# A nanobody against a Bacillales transposase family protein

The target is a transposase family protein from Bacillales, possibly just one domain of it. The site spans an acidic N-terminal segment and a neighbouring sheet with exposed aromatic side chains.

Target: MKNFEEEYNVFQDALEIPKPWYVFHNELAKEENTLHIYIEYQSGAEFSCPNCGKTGCKVHDIQDQDRTWRHLNFWQYKTILHARMPRVKCESCGKIRTVVIDWERPGAGF

Starting nanobody: QVQLQESGGGLVQAGGSLRLSCAASGSDTDFIAMGWYRQAPGKQREFVAISPRRGAYYAGSVKGRFTISRDNAKNTVYLQMNSLEPEDTAVYYCNVKTLTAQYWGQGTQVTVSA

Predicted starting complex, target first:
């Protein structure tokens, strides 16, 4: 059996998940009529400070528990996004803050 | 291109343990996730476990019995399978993901006898 390479990131594109975030796993739970999509961020990712907007803030820590968000349905299925949220330490503000994401809702690219 | 080498399968009695390994090599080894799937005869391939860079997610049928881990320095993912049951009999496939593609191993047979 040969090793296959195939494109798997249809949900990345469809949900417009921007870097440094990526979809790494999905599960279709037919019995629950639910599509689960699991999202993580790239190693070494930097984020903007939620308070002051300073760019390039490094990850300080990450919560172990997933947060979940309801997204638009995928056909008849409820769509639930899952991600663990990092906190950054802003060198300008001196505070540790949970990053803010913009991909959790339809049209949230503003 | 990524090459996957699986090992650790075999025959074991119910209640026993096995540890699967999957070593990845090639030109693009920045893996965002590594995991395991399995396929029993006459059934569809099913999810077993997956590890993003940190943490682990499990299928309900194996949670508490199986543990996935990664050695990123060796580009290797492991599946420790404890308390094995005959229903765990399947070909186990390694799966690794980059930002743009995924790759499958050729599979390793696990057989659990009563």
């Amino acid at each position: 059996m040969k090793n296959f390479e195939e494109e798997y990131n249809v949900f990345q594109d469809a949900l417009e998940i921007p870097k440094p975030w990526y979809v790494f796993h999905n599960e279709l739970a037919k019995e629950e009529n639910t599509l689960h999509i699991y999202i993580e961020y790239q190693s070494g990712a930097e984020f903007s400070c939620p308070n002051c907007g300073k760019t390039g803030c490094k990850v300080h820590d990450i919560q172990d528990q997933d947060r979940t968000w309801r997204h638009l349905n995928f056909w008849q299925y409820k769509t639930i996004l899952h991600a663990r949220m990092p906190r950054v330490k802003c060198e300008s503000c001196g505070k540790i803050r949970t990053v803010v994401i913009d991909w959790e809702r339809p049209g949230a690219g503003f | 291109q990524v090459q996957l080498q699986e090992s650790g399968g075999g025959l074991v009695q119910a209640g026993g343990s096995l540890r699967l390994s999957c070593a990845a090599s090639g030109s693009d080894t920045d893996f965002i996730a590594m995991g395991w799937y399995r396929q029993a005869p006459g059934k569809q391939r099913e999810f077993v476990a997956i590890s993003p860079r940190r943490g682990a997610y499990y299928a309900g049928s194996v949670k508490g019995r199986f543990t996935i881990s990664r050695d990123n320095a060796k580009n290797t993912v492991y599946l420790q399978m404890n308390s094995l049951e005959p229903e765990d009999t399947a070909v186990y496939y390694c799966n690794v993901k980059t930002l743009t593609a995924q790759y499958w191993g050729q599979g390793t047979q696990v057989t659990v006898s009563a």

Numbering is sequential along each chain, not by an antibody scheme. All structures are modelled, and every binding outcome is a prediction drawn from them, not a measurement.

Initially, the binder's CDR1 lies against target Y22 and F24, CDR2 reaches from F24 toward R84, and CDR3 follows the N-terminal segment. Each candidate mutates the parent sequence, the best design so far.

## The CDR loops across the site

The first candidate, A101G, removes a methyl group resting on target E5. It is predicted to leave binding about unchanged and is not kept. Glycine only grazes the target, while binder T100 and Q102 gain backbone hydrogen bonds to target E7 and E5, perhaps offsetting the lost packing.

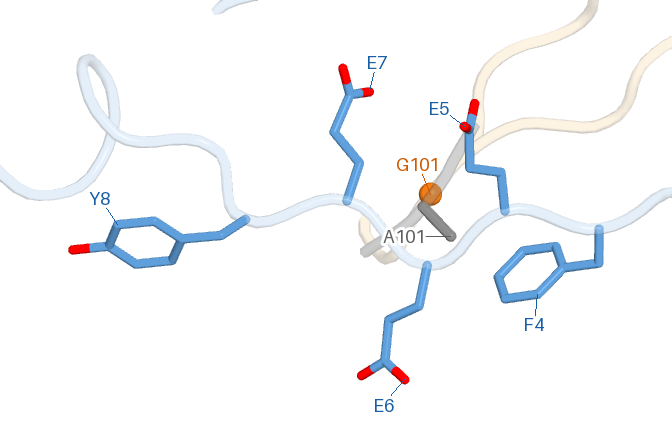
A101G is shown near target F4 to Y8, with the old side chain gray, the new one orange and target residues blue. Throughout, dashed lines are the polar contacts of just the one model drawn; the description keeps to bonds found in a majority of the models.

Next come I32D, R54L, L99Y and A101S. The original residues touch, respectively, target Y22; I62 and R84; N9, Y22 and Q42; and E5. The variant is predicted to reduce affinity sharply. No reliable complex emerges, so the cause cannot be assigned.

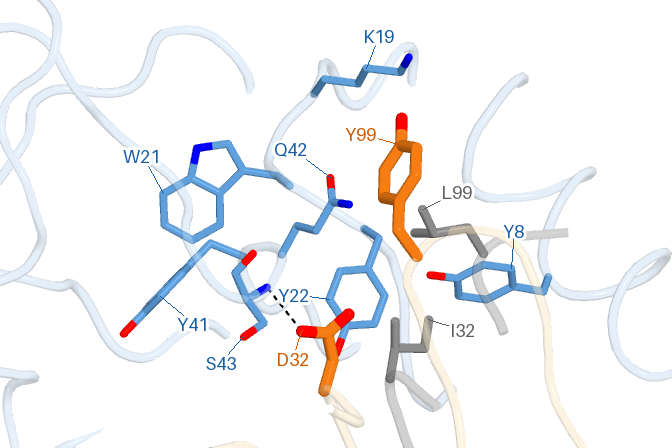
L99Y and I32D are shown near target K19, Y22 and Q42.

Another candidate combines F31D, I32F, Y57H and A101G. Binder F31 has no steady partner, I32 touches target Y22, Y57 meets F24, Y38 and D66, and A101 touches E5. This is a stronger predicted hit and becomes the parent sequence. The pose shifts: binder D31 hydrogen-bonds to target Q42 and the S43 backbone, F32 lies against Y22 and Q42, and H57 trades D66 for H25. Better seating of CDR1 is a plausible reason, though no single mutation can be credited.

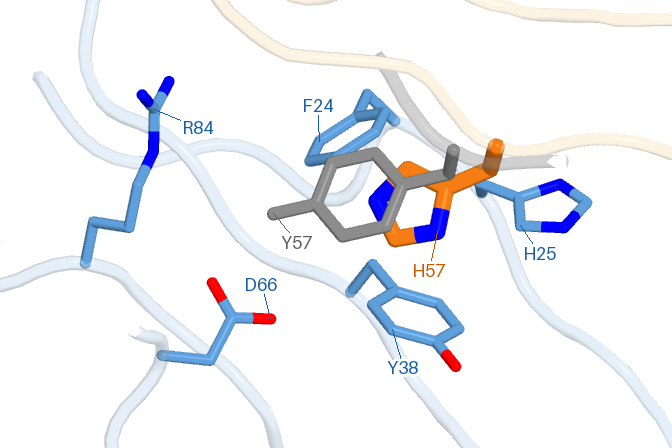
Y57H is shown with target F24, H25, Y38 and D66.

D31K, A33H, L99M and Y103R alter the binder's contacts with, in order, target Q42 and S43; Y22 and F24; K19, P20 and Y22; and F4. The computed call is much weaker binding. The model finds no trustworthy placement; crowding at binder position 33 is one possibility.

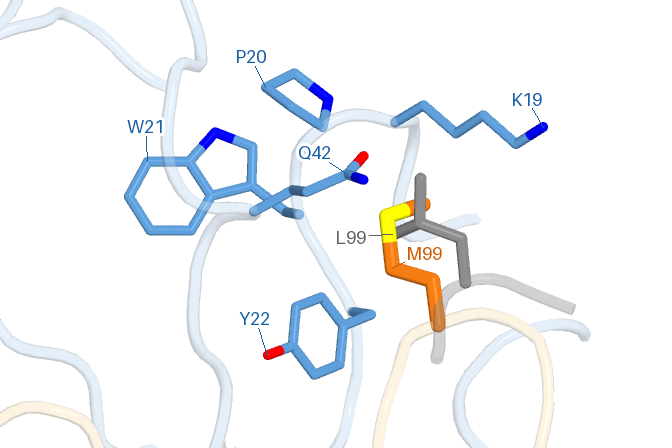
L99M is shown near target K19, P20 and Y22.

D28Y and Y103N replace an aspartate that skims target Q42 and a tyrosine lying on F4. According to the prediction, the binder holds about as well, and the parent stays. Binder Y28 finds no steady partner, and N103 moves against target E6. Hydrogen bonds to target E5 and N3 disappear, possibly balanced by a new one from binder T98 to target E6.

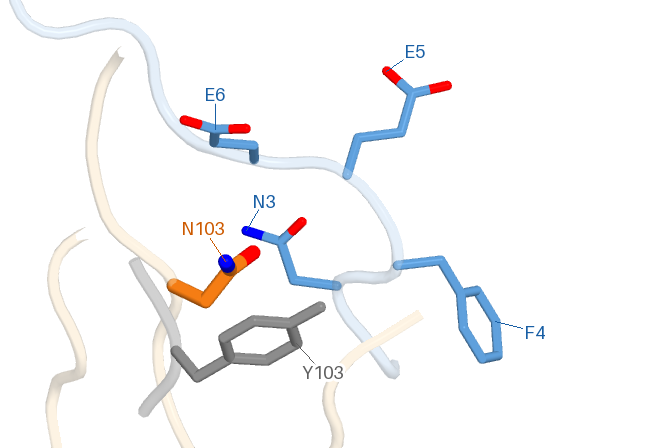
Y103N is shown with target N3, F4, E5 and E6.

## The sheet and the N-terminal segment

D31V and R54H replace the aspartate bonded to target Q42 and S43 and an arginine now only brushing I62 and R84. Together they weaken predicted binding. Binder H54 contacts target E40 and I62, but V31 has no steady contact, and A33 loses its hydrogen bond to target Y22. A loosened CDR1 may outweigh the CDR2 gains.

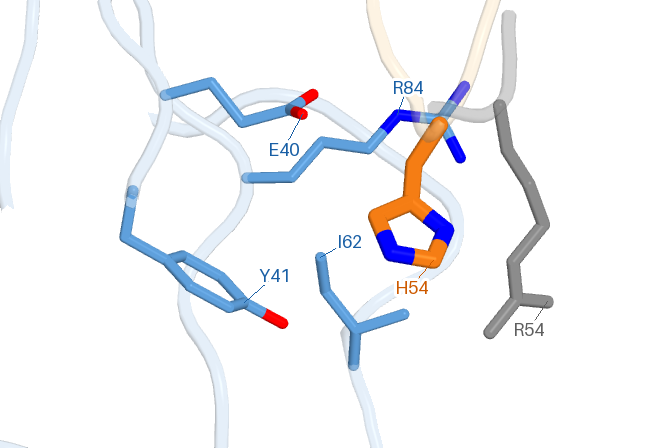
R54H is shown with target E40, I62 and R84.

In D28P with Q102N, the aspartate has only a glancing contact with target Q42, while the glutamine bonds to E5 through backbone and side chain. The modelled effect is a large drop in affinity. Binder N102 keeps the backbone pairing and bonds to target E7, but D31 loses Q42 and S43 on the target. Proline may distort CDR1, although it is not tested alone.

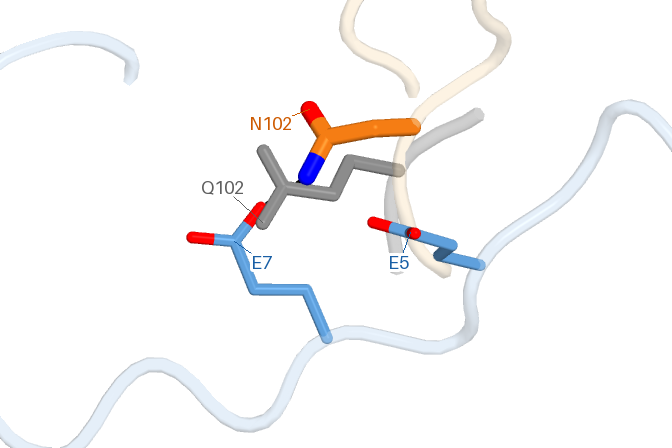
Q102N is shown beside target E5 and E7.

A33I, R54Q, K97S and L99H follow. Binder A33 and K97 both meet target Y22 and F24, R54 skims I62 and R84, and L99 rests on K19, P20 and Y22. The candidate is a far weaker predicted hit. Without a dependable pose, disruption around the target's aromatic pair is only a guess.

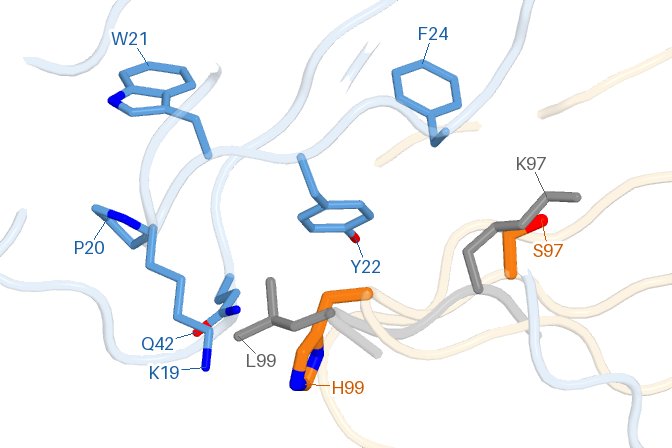
L99H and K97S are shown near target K19, Y22 and F24.

R54H returns alongside Q102R, replacing the arginine at the fringe of target I62 and R84 and the glutamine bonded to E5. The computed call is improved binding, and both mutations are carried forward. Binder H54 settles against target I62 and R84. Binder R102 preserves the backbone pairing with target E5 and forms a salt bridge with E7, as K97 now does too. Positive charge plausibly suits this acidic segment, while histidine may ease repulsion near target R84; their contributions are not separated.

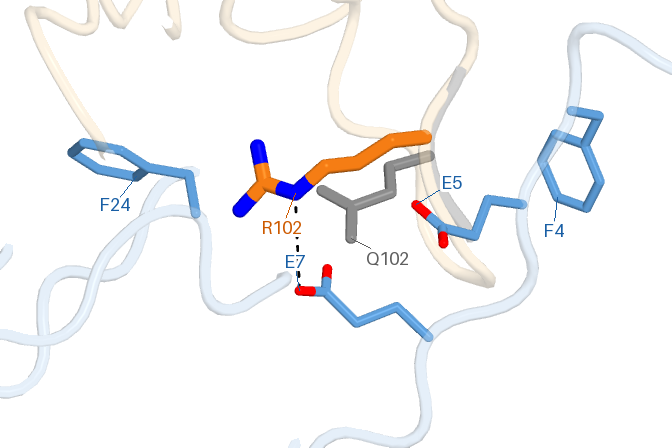
Q102R is shown with target E5 and E7.

## Around target Y22 and F24

L99R changes a leucine lying against target K19 and Y22. The prediction is a better hold on the target, and this becomes the parent sequence. Arginine retains those contacts, extends to target Q12 and P18, and hydrogen-bonds to the backbone of I17 and W21. Here the gain belongs to one mutation, probably because its long chain preserves packing while its tip reaches backbone carbonyls.

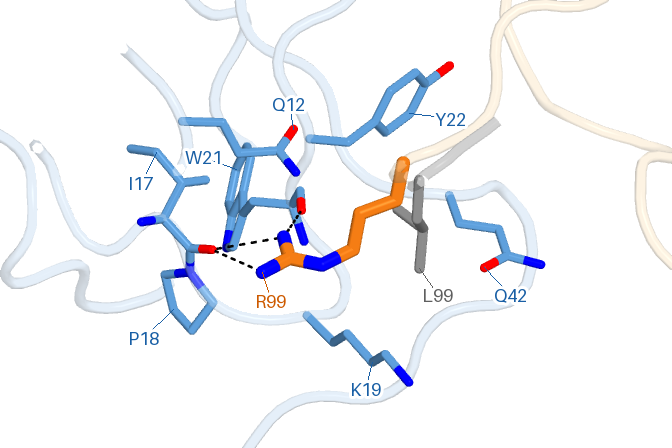
L99R is shown with target Q12, I17, P18, K19, W21 and Y22.

D31F and H57Y restore two starting residues, replacing the aspartate paired with target S43 and the histidine against F24, H25 and Y38. They greatly weaken predicted binding. Binder Y57 regains target D66 but gives up H25, F31 makes no steady contact, and neighbouring CDR1 contacts with target Q42 and Y22 are lost. The pair seems to undo the earlier seating.

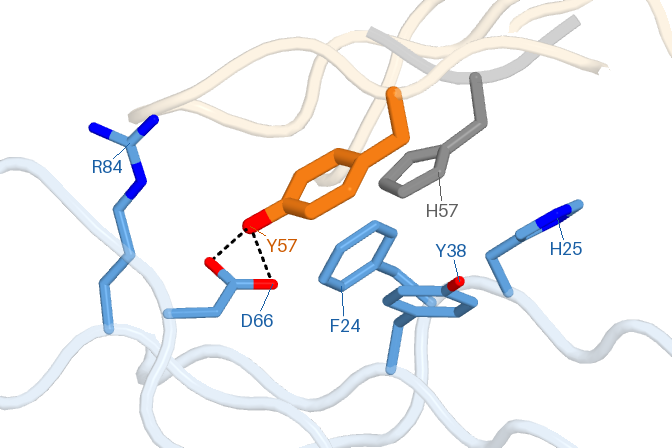
H57Y is shown with target F24, H25, Y38 and D66.

T100D alters a residue whose backbone pairs with target E7. The change is predicted to be affinity-neutral and is not kept. Aspartate makes the same pairing, suggesting that the main chain matters more here than the side chain.

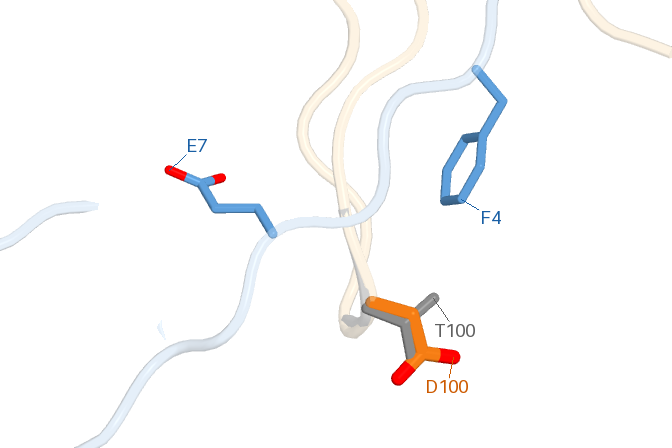
T100D is shown near target F4 and E7.

A33S, P52L, G101L and Y103N come together. Binder A33 contacts target Y22 and F24, P52 touches F24, G101 skims F4 through E7, and Y103 rests on N3 and F4. The result is a much weaker predicted hit, with no credible docked arrangement. Larger side chains at 33, 52 or 101 may fit poorly, but no contacts are available to check this.

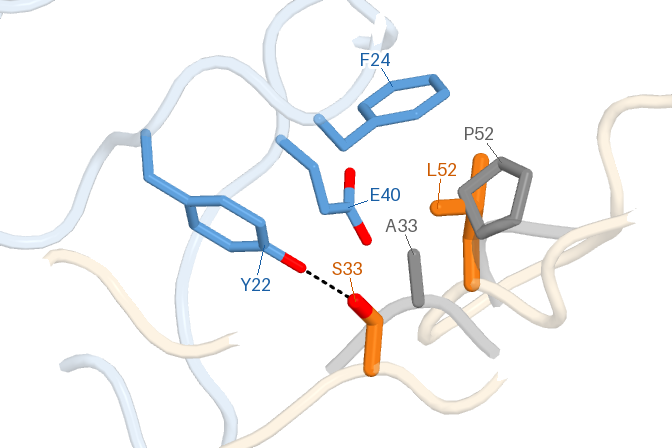
A33S and P52L are shown near target Y22, F24 and E40.

I50L and G55R replace an isoleucine against target F24 and H25 and a glycine just reaching R84. Binding is computed to be much weaker. Binder R55 forms salt bridges with target E40 and D66 but sits close to the like-charged R84. Meanwhile binder L50 loses target H25, and A33 loses F24. The new ion pairs apparently cannot repay the disturbed packing and possible repulsion.

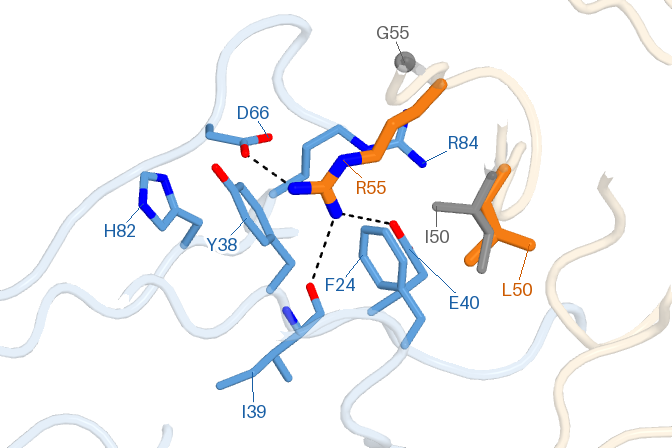
G55R and I50L are shown with target F24, E40, D66 and R84.

P52Y, H54W, H57M and R99M alter contacts with, respectively, target F24; I62 and R84; F24, H25 and Y38; and the stretch from Q12 to Y22. According to the prediction, the binder holds far worse. The new CDR2 residues keep their partners, but M99 lacks arginine's hydrogen bonds, and CDR1 loses its backbone bonds to target S43 and Y22. Those losses may explain the decline, without identifying the responsible mutation.

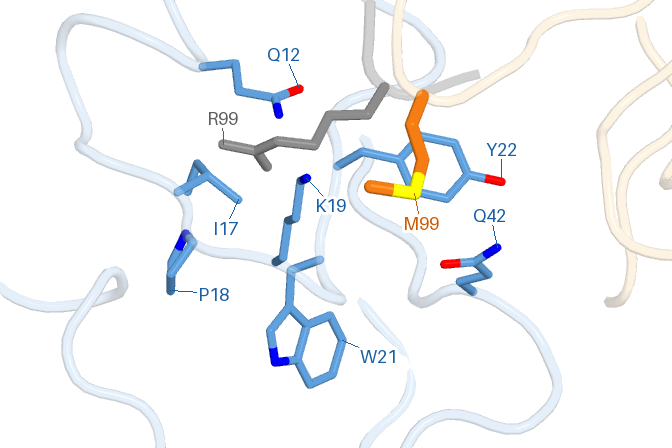
R99M is shown with target Q12, K19, Y22 and Q42.

## CDR3 and its neighbours

K97I and R99H replace the lysine that bridges to target E7 and touches F24, and the arginine bonded to Q12, I17 and W21. They sharply weaken predicted binding. Binder I97 keeps only target F24, H99 contacts Y22 and Q42, and F32 loses both of those residues. Losing the salt bridge and CDR1 packing probably contributes.

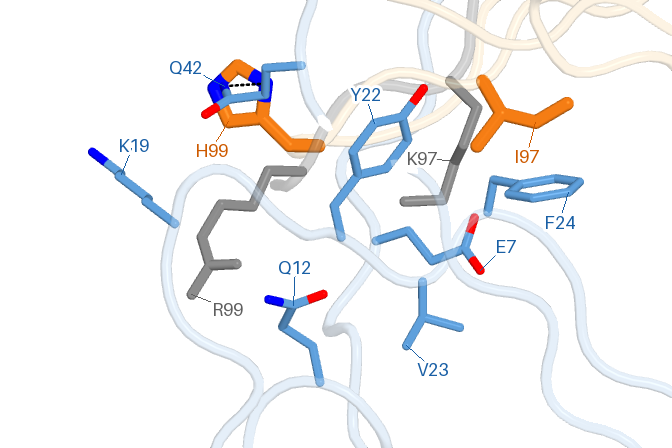
R99H and K97I are shown with target E7, Y22, F24 and Q42.

D31P and K97D change the residues paired with target S43 and E7. The variant is predicted to lower affinity greatly, and its placement is unresolved. Proline cannot donate a backbone hydrogen bond, and aspartate at 97 could repel target E7, so either might be responsible.

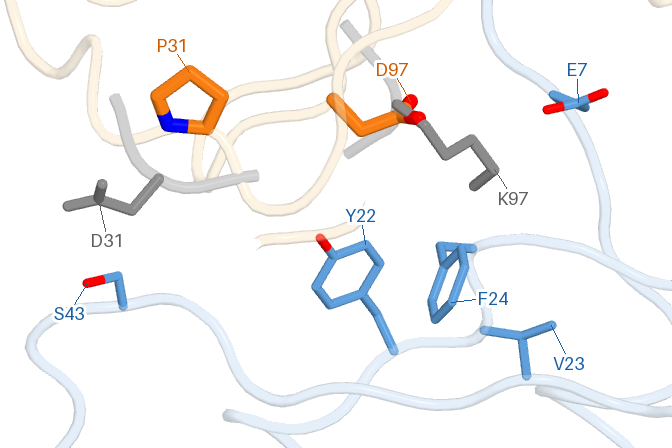
D31P and K97D are laid onto the parent's pose, near target E7, F24 and S43.

H54A and R99Y replace the histidine against target I62 and R84 and the arginine reaching Q12, I17 and W21. This is a comparable predicted hit, so the parent stays. Binder A54 still touches target R84. Binder Y99 lies along target K19, P20, Y22 and Q42, hydrogen-bonding to Q42 and the P20 backbone. Tyrosine seems to offer another way to combine packing with backbone recognition.

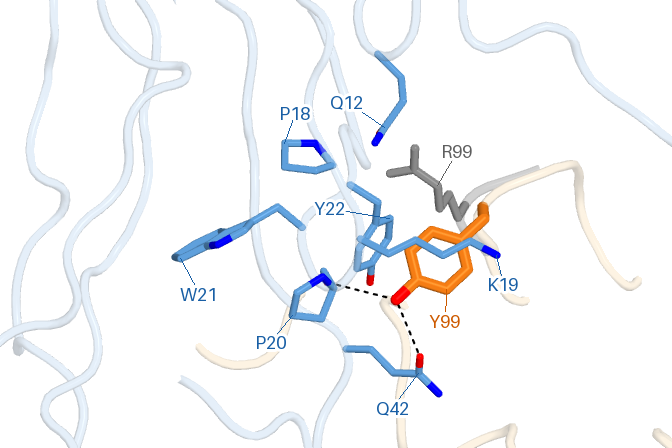
R99Y is shown with target K19, P20, Y22 and Q42.

T98I and R102E change a threonine brushing target F4 and Y22 and the arginine bridging to E7. The computed call is weaker binding. Binder I98 gains packing with target F4, while E102 keeps its backbone pairing but puts negative charge beside target E5 and E7. Repulsion is a likely contributor, and CDR1 also loses contacts.

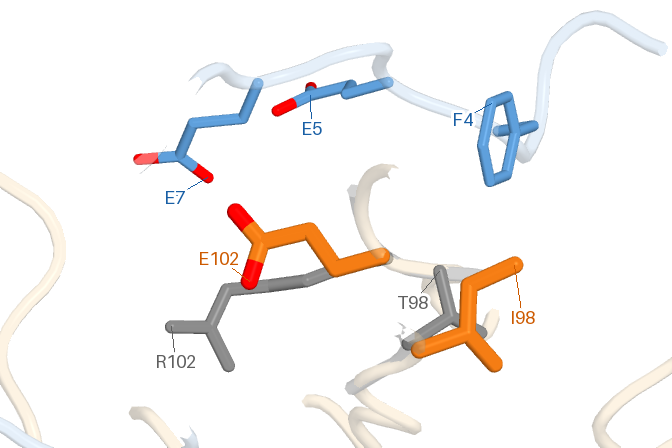
R102E and T98I are shown with target F4, E5 and E7.

## What this target wants from a binder

The best design carries F31D, I32F, R54H, Y57H, L99R, A101G and Q102R. Its modelled interface is confident, and its predicted binding is far better than the starting nanobody's.

Final sequence: QVQLQESGGGLVQAGGSLRLSCAASGSDTDDFAMGWYRQAPGKQREFVAISPRHGAHYAGSVKGRFTISRDNAKNTVYLQMNSLEPEDTAVYYCNVKTRTGRYWGQGTQVTVSA

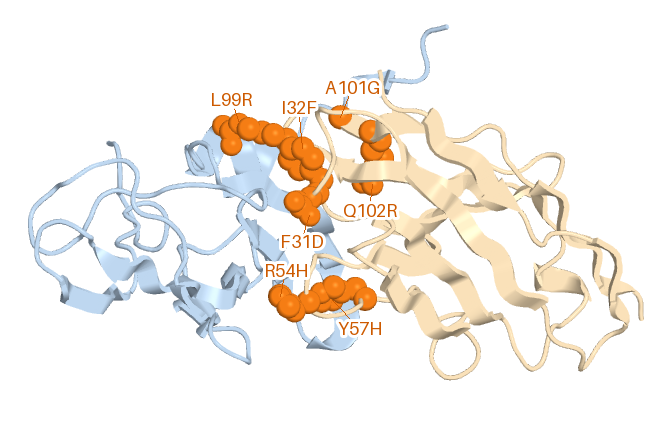
The whole final complex is shown with the target pale blue, the binder pale orange and the mutated side chains as orange spheres.

The predictions favor positive binder residues at 97 and 102 facing target E7, with backbone pairing from 100, 102 and 104 along the N-terminal segment. At 99 they favor a long side chain that both packs and hydrogen-bonds to the target backbone: arginine has the clearest support, and tyrosine looks comparable alongside H54A.

On the sheet, they favor binder D31 paired with target S43, aromatic F32 against Y22 and Q42, and a close fit of small A33, I50, P52 and H57 around F24. Most of this support comes from combined mutations. Binder positions 54 and 100 appear more tolerant.

The predictions argue against acidic residues at 97 or 102, proline in CDR1, and added bulk at 33, 52 or 55. New contacts elsewhere do not appear to compensate when CDR1 loses its grip on the target.